Interviewer: The target is an HhH-GPD domain-containing protein from a Hydrogenothermaceae bacterium, possibly just one domain of it.

Target sequence: MEDLVSLPGVGRKTASVVLGNYFNIPSIAVDTHVNRVSRRLGLTSEEKTDKIEFELMKIIPKDEWIFFSNSLILHGRYICKSKKPDCLNCDFNKLCPSKNLYL

Starting minibinder, 89 residues: SLMARFDRYESAAVRILDSDVATEEALREVTRLIDEAEYLTREVRRVIEEVGGVPQRYYNALRFLQGSLEELRDWKREIEEILAAEANQ

Computed backbone of the complex, before any changes:
Amino acid sequence: MEDLVSLPGVGRKTASVVLGNYFNIPSIAVDTHVNRVSRRLGLTSEEKTDKIEFELMKIIPKDEWIFFSNSLILHGRYICKSKKPDCLNCDFNKLCPSKNLYL
Amino acid sequence: SLMARFDRYESAAVRILDSDVATEEALREVTRLIDEAEYLTREVRRVIEEVGGVPQRYYNALRFLQGSLEELRDWKREIEEILAAEANQ
Repeated sequence: MEDLVSLPGVGRKTASVVLGNYFNIPSIAVDTHVNRVSRRLGLTSEEKTDKIEFELMKIIPKDEWIFFSNSLILHGRYICKSKKPDCLNCDFNKLCPSKNLYL
Repeated sequence: SLMARFDRYESAAVRILDSDVATEEALREVTRLIDEAEYLTREVRRVIEEVGGVPQRYYNALRFLQGSLEELRDWKREIEEILAAEANQ
């Protein structure tokens, strides 16, 4: 896994902003589905997409960022929906701290 | 600024989408947020197209707007159905 934070003179915040903004380097895409699902799964307590992105990038290995983002987008769209999440068909059922709120 | 306006939209959208309260007040707020999301989507796209190398938060905002707009429209329809059912009692 390549870690730009280890480069001389490059901080993690600076690397993420510069690479993402100037060269469209991949980051973890955080939309409304990733925002909701990551909060429900307890991966973050933040509400703002930028802060959620930063926290998730500390947890998820860089080579999994695209897969993680796409997986959570689809999961949030079809399973862990904003209204009436389908917790009975949720693969995260056993580990999810929020499941009892919706069952 | 545009991004400050987006930040206020984001907070309100998260709050309303996390709520299952289906009142006339909620319907008004959802309708307002749909209008705001449509406006912000146009303006964020315009900035992205006019300015090379925009900050990443513009792309994050566009993704959030697209997804949240879909959810707000779905929630609006559901609130309207609930309120119509209550009017028929």

How does the starting design sit?

Designer: Every structure and binding outcome here is a computed prediction, with nothing measured. The binder rests its first and third helices on the target. From helix 1, Asp7, Glu10 and Ser11 meet the target's Lys48 and Thr49, and Asp18 pairs with its Arg39. The backbone of binder residues Ile16, Leu17 and Ser19 hydrogen-bonds to the target's Ser82 and Lys83. Helix 3 runs past the target's Asp50, Glu53, Ala29, Thr32 and Arg36, then reaches Lys83 and Lys84.

Interviewer: Does swapping the binder's Trp75 to Arg strengthen binding?

Designer: No, predicted binding gets much weaker. Trp75, on helix 3, lies against the target's Lys83, and with Arg there the binder has no reliable placement. An aromatic ring makes a good surface for a lysine side chain, so the swap probably trades that packing for repulsion between positive charges.

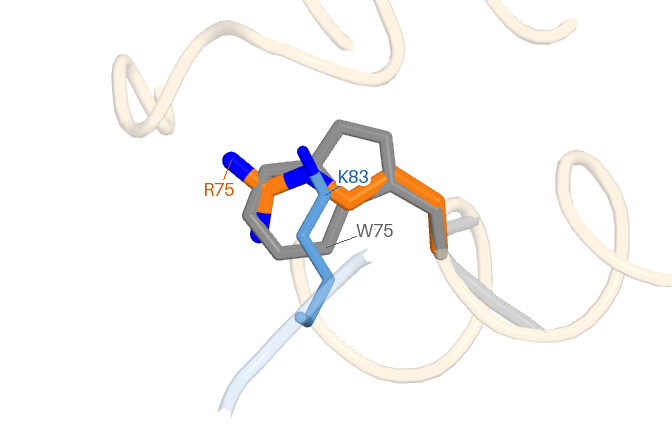
Trp75 to Arg is overlaid on the earlier pose near the target's Lys83, with the old side chain gray, the new one orange and target residues blue. Here and below, any dashes link polar atoms that lie close in one sampled model; the description keeps to bonds found in a majority of the models.

Interviewer: Should I expect Glu71 to Tyr to leave binding intact, or change it?

Designer: Expect a large change for the worse. Glu71, also on helix 3, hydrogen-bonds to the target's Thr32 and forms a salt bridge with its Arg36. The Tyr design finds no convincing pose. Tyr has no charge to offer the arginine, and its ring may be too bulky here.

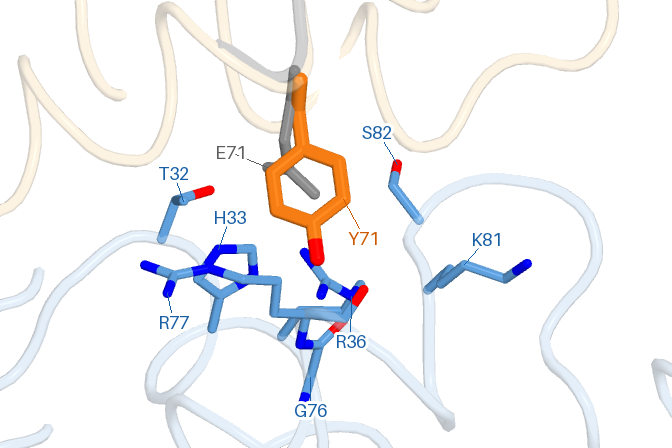
Glu71 to Tyr is overlaid on the earlier pose near the target's Thr32, His33 and Arg36.

Interviewer: Is the Glu10 to Asn design a stronger or weaker binder than the running best?

Designer: Neither, it is predicted to be about on par. Glu10 rests against the target's Lys48 and Thr49 and hydrogen-bonds to both the side chain and backbone of Thr49. The shorter Asn bonds to the backbone of the target's Glu47 and Thr49. Elsewhere, the binder's Asp7 settles against Lys48, while its Ser11 and Glu78 lose their links to Lys48 and Lys84. A neutral polar group seems adequate, but the swap isn't kept.

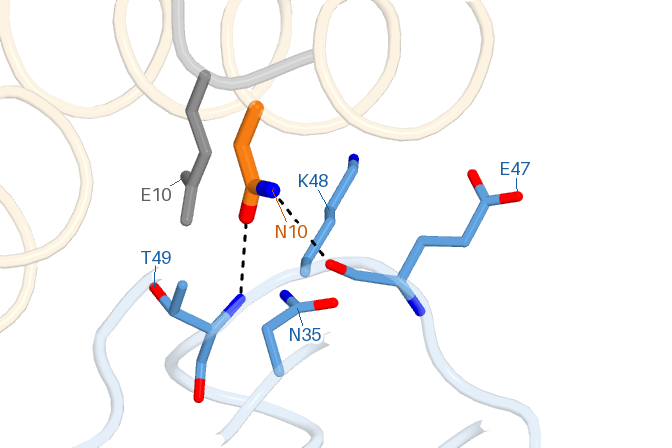
Glu10 to Asn is shown with the target's Glu47, Lys48 and Thr49.

Interviewer: After Glu71 to Asp, does binding go down?

Designer: No, it stays level in the prediction. Asp gives up the hydrogen bond to the target's Thr32 but retains the salt bridge with Arg36. Taken with the Tyr result, this suggests the charge matters more than that hydrogen bond. The starting design remains the running best.

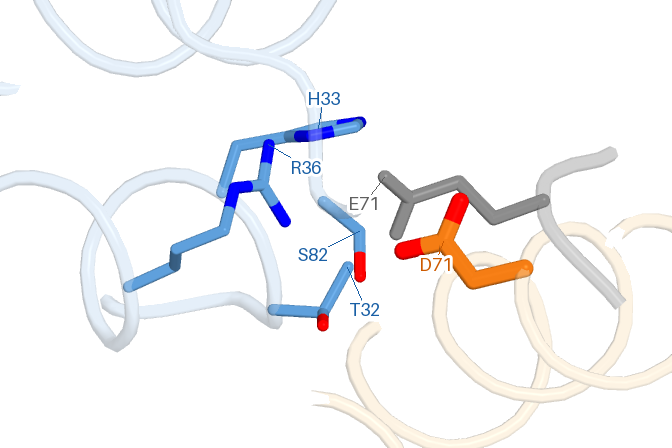
Glu71 to Asp is shown with the target's Thr32 and Arg36.

Interviewer: Do Val14 to Ala, Leu17 to Ala and Asp18 to Leu together strengthen binding?

Designer: No, computed binding gets far weaker. All are on helix 1. Val14 only grazes the target's Asn35, Arg39 and Glu47, Leu17 bonds through its backbone to Ser82 and Lys83, and Asp18 pairs with Arg39. After the swaps, no dependable pose emerges. Losing the salt bridge is a plausible cause, but the effects can't be separated.

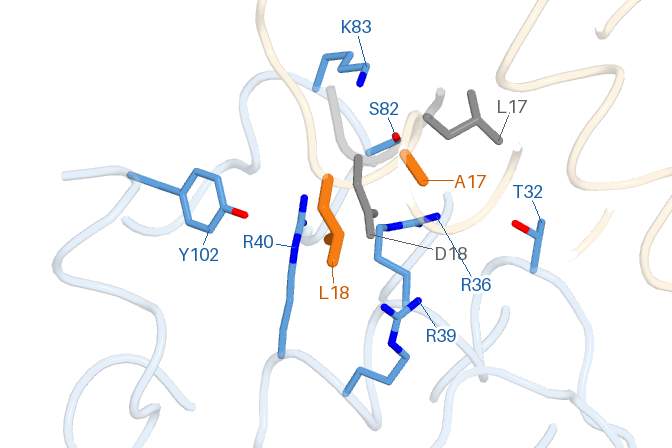
Leu17 to Ala and Asp18 to Leu are shown with target residues including Arg39, Ser82 and Lys83.

Interviewer: Would Asp7 to Ala leave binding intact, or change it?

Designer: It changes predicted binding for the worse, and the pose becomes uncertain. Asp7 hydrogen-bonds to the target's Lys48 through its backbone, which Ala could also do, so that contact doesn't explain the drop. A negative charge near the lysine may help.

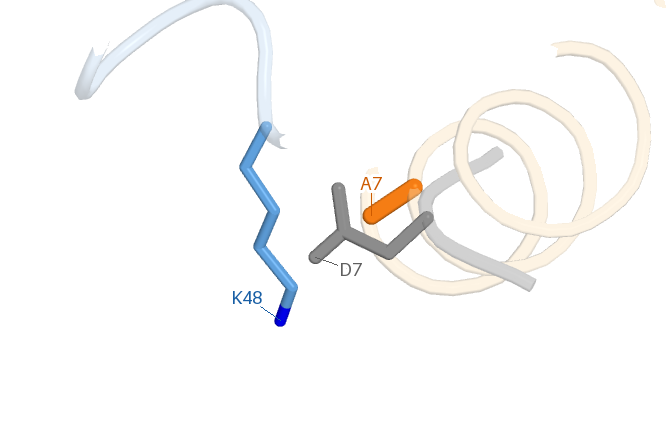
Asp7 to Ala is shown with the target's Lys48.

Interviewer: Is the Gly67 to Ser design stronger or weaker than the running best?

Designer: Much stronger, by prediction. Gly67, in the middle of helix 3, hardly reaches the target's Thr32. Ser fits against the target's Asp31 and hydrogen-bonds to both the backbone and side chain of Thr32. The binder's Glu70 also gains a salt bridge with the target's Arg77. A small polar side chain appears to fill a gap, and replacing a flexible glycine may steady the helix. This becomes the running best.

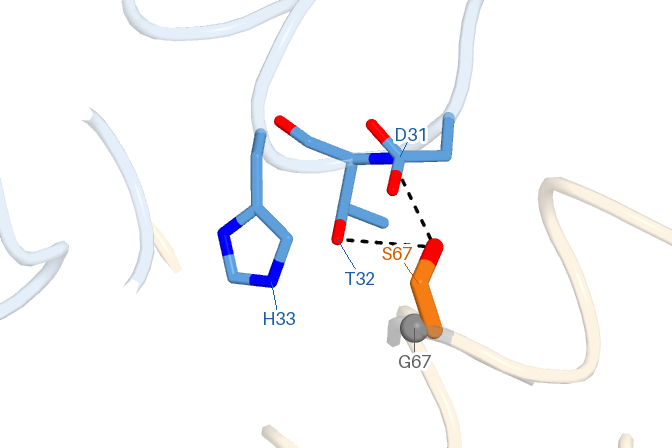
Gly67 to Ser is shown with the target's Asp31, Thr32 and His33.

Interviewer: With Ser67 in place, does Glu25 to Asp bring binding down?

Designer: No, modelled binding stays level. This position is on the binder's helix 2, and neither residue makes lasting contact with the target. The swap isn't carried forward.

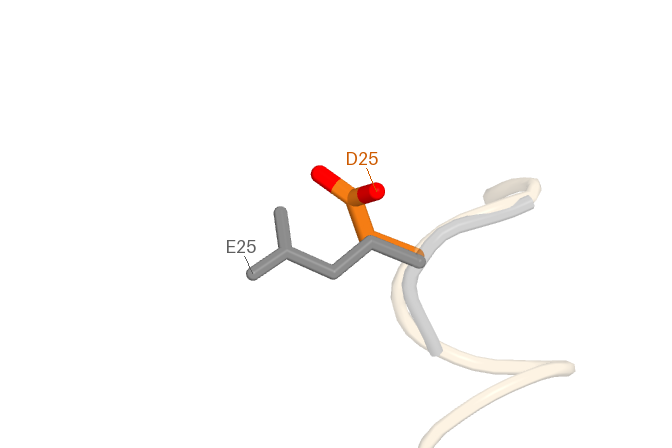
Glu25 to Asp is shown with no target residue close enough to draw.

Interviewer: Does combining Glu10 to Trp, Asp20 to Ala and Arg63 to Asp strengthen binding?

Designer: No, predicted binding falls sharply, and the binder has no clear placement. In the running best, Glu10 forms a salt bridge with the target's Lys48 as well as bonding to Thr49. Asp20, in a loop, skims the target's Lys83, and Arg63 leans on its Ala29. Trp could crowd a polar site, and Asp63 could be repelled by the target's Asp31, but no single swap can be blamed.

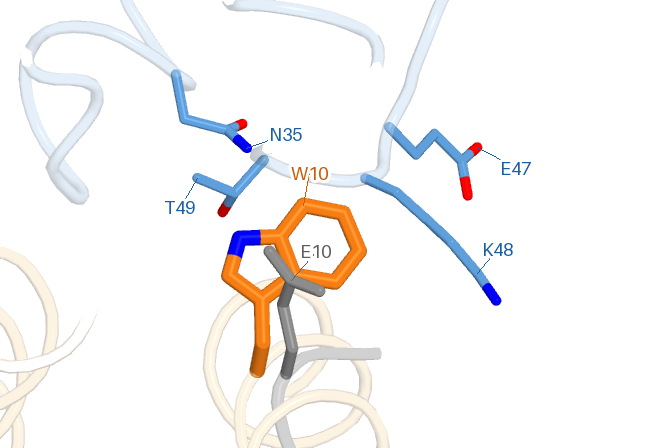
Glu10 to Trp is shown with the target's Asn35, Glu47, Lys48 and Thr49.

Interviewer: Should I expect Val14 to Phe to preserve binding, or change it?

Designer: Expect it to get far worse. Val14 sits at the edge of contact with the target's Asn35, Arg39 and Glu47. Phe presses against Arg39, and the binder shifts its pose. The ring probably needs more room than the original arrangement allows, so a new contact can come at a cost.

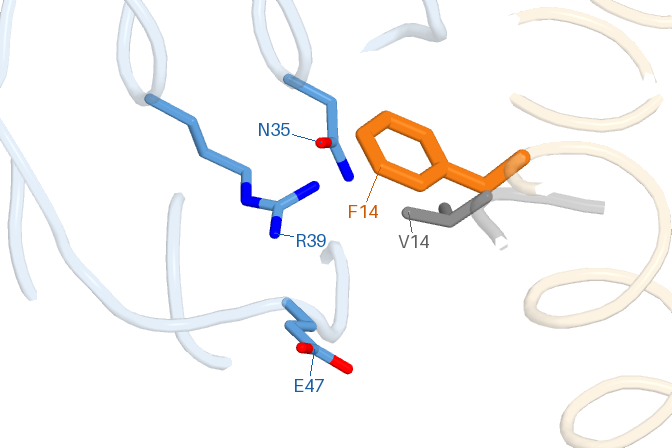
Val14 to Phe is shown with the target's Asn35, Arg39 and Glu47.

Interviewer: Is the Ser11 to Asp design stronger or weaker than the running best?

Designer: Neither, the prediction puts them about on par. Ser11's hydrogen bond to the target's Lys48 becomes a salt bridge. That lysine already pairs with the binder's Glu10, so another acid may add little. Ser11 stays.

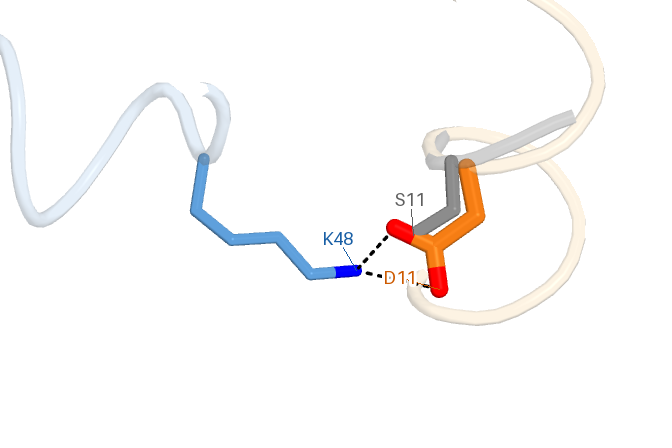
Ser11 to Asp is shown with the target's Lys48.

Interviewer: Does binding drop after Ile16 to Val?

Designer: No, computed binding holds level. Both residues hydrogen-bond to the target's Lys83 through their backbone, which is presumably why trimming the side chain matters little. Ile16 stays too.

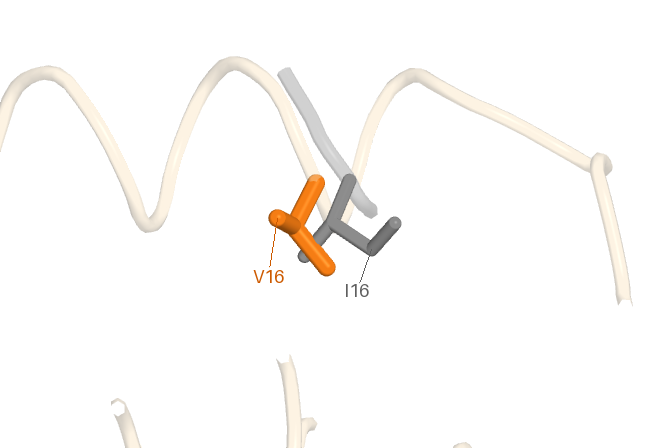
Ile16 to Val is shown with no target residue close enough to draw.

Interviewer: Do Glu10 to Met, Val14 to Phe and Asp18 to Glu strengthen binding as a set?

Designer: No, predicted binding is much weaker, with no trustworthy pose. Met can't reproduce Glu10's polar contacts with the target's Lys48 and Thr49, while Glu18 keeps the charge that faced Arg39 but has a longer reach. Phe14 already does great harm alone and could account for the result, leaving the other swaps hard to judge.

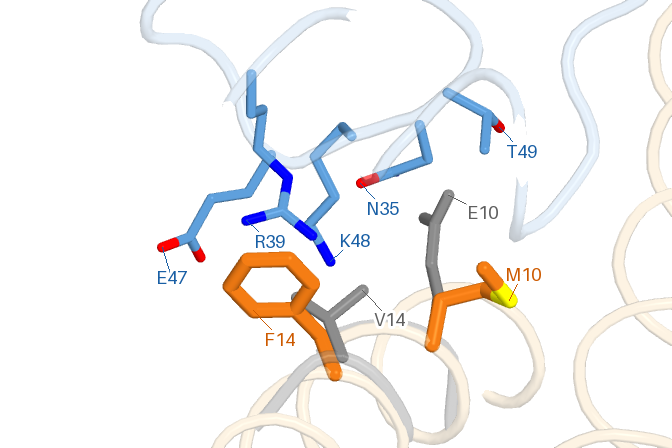
Glu10 to Met and Val14 to Phe are overlaid on the earlier pose near the target's Arg39, Lys48 and Thr49.

Interviewer: Will Arg57 to Phe leave binding intact, or change it?

Designer: It changes predicted binding greatly, for the worse, and leaves the pose unresolved. Arg57, on helix 3, forms a salt bridge with the target's Asp50 in the starting design but only brushes it in the running best. So light a contact doesn't explain the loss, though longer-range attraction may contribute.

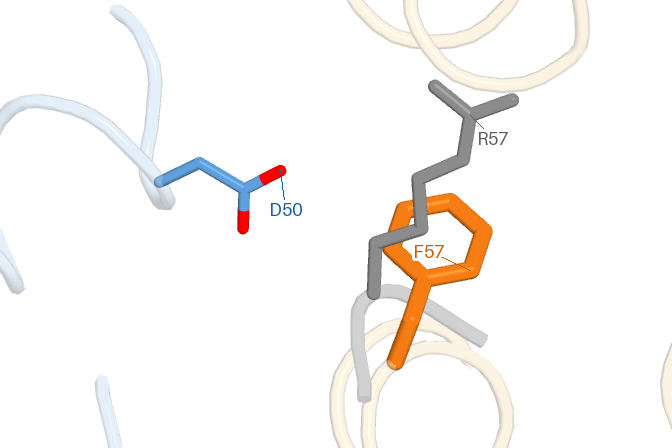
Arg57 to Phe is overlaid on the earlier pose near the target's Asp50.

Interviewer: Is a design with Glu10 to Gln, Gln56 to Ala and Arg63 to Tyr stronger or weaker than the running best?

Designer: Stronger, in the prediction. Gln10 gives up the salt bridge with the target's Lys48 but still lies against it and bonds to Thr49. On helix 3, Gln56 scarcely meets the target's Ile25 and Ser27, whereas Ala56 nestles against Asn24, Ile25 and Pro26 and makes a backbone-to-backbone hydrogen bond with Asn24. Arg63 rests on the target's Ala29, while Tyr63 also covers Pro26 and Asp31.

Interviewer: What happens around those swaps?

Designer: The binder's Tyr59 and Asn60 close onto the target's Pro26, and its Asp7 lies against Lys48. The hydrogen bonds from Asp7's backbone and Ser11 to Lys48 disappear, as does the one from Ser67 to Thr32's side chain. A small residue and a flat ring may let helix 3 sit closer to this target loop, though no swap earns the credit alone. All three carry forward into the new running best.

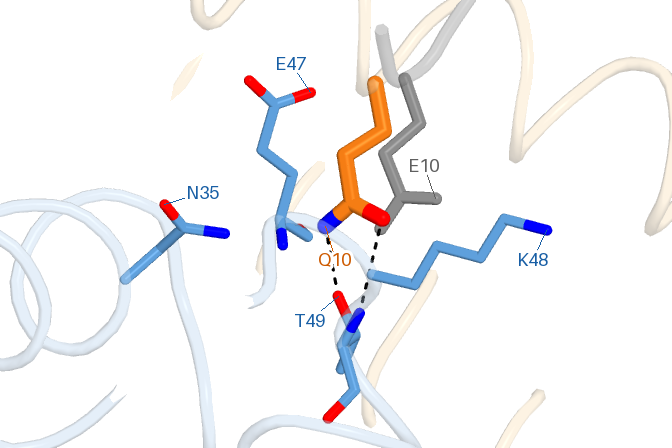
Glu10 to Gln is shown with the target's Glu47, Lys48 and Thr49.

Interviewer: After Asn60 to Glu, does binding go down?

Designer: Yes, predicted binding goes down steeply. Asn60 is tucked among the target's Pro26, Ala29, Val30 and Thr49, hydrogen-bonding to Glu53 and to the backbone of Ile28 and Val30. Glu loses those bonds, rests on the target's Ile25 and brings a negative charge close to Glu53. The binder's Gln10 gains packing with Thr49, but its Ala56 and Tyr59 leave Pro26, and its Ile16 loses the bond to Lys83. The site seems to need an amide, which both donates and accepts hydrogen bonds.

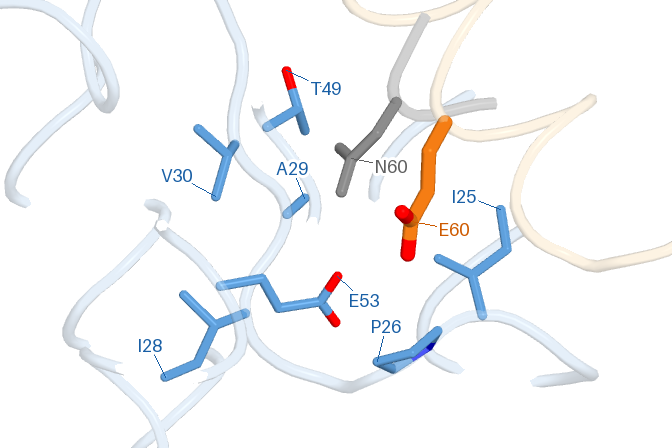
Asn60 to Glu is shown with target residues including Ile25, Ile28, Val30 and Glu53.

Interviewer: Which design is best overall?

Designer: The one carrying Glu10 to Gln, Gln56 to Ala, Arg63 to Tyr and Gly67 to Ser. It is predicted to bind far better than the start, with a confidently modelled interface.

Final sequence: SLMARFDRYQSAAVRILDSDVATEEALREVTRLIDEAEYLTREVRRVIEEVGGVPARYYNALYFLQSSLEELRDWKREIEEILAAEANQ

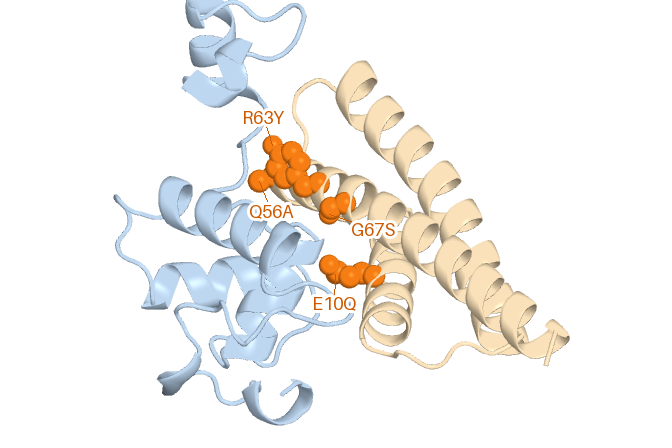
The final complex has the target in pale blue, the binder in pale orange and the side chains that differ from the start as orange spheres.

Interviewer: So what does this target want from a binder?

Designer: The predictions favor a close fit of helix 3 along the target stretch from Asn24 to Thr32. On the binder, that means a small polar Ser at 67 and an amide at 60, with Ala56 and Tyr63 supported as part of a set and Tyr59 and Phe64 adding packing. Further along, they favor an acid at 71 for the target's Arg36 and Trp75 against its Lys83, while Glu70 pairs with its Arg77.

On helix 1, they favor Asp7 near the target's Lys48 and a polar residue at 10, charged or neutral, for Thr49. The best design also retains Asp18 opposite the target's Arg39 and the backbone bonds to Ser82 and Lys83. Binder positions 11, 16 and 25 tolerate the modest swaps tried. The predictions argue against bulky rings at binder positions 14, 57 and 71, and against facing the target with a like charge, as Glu60 and probably Arg75 do.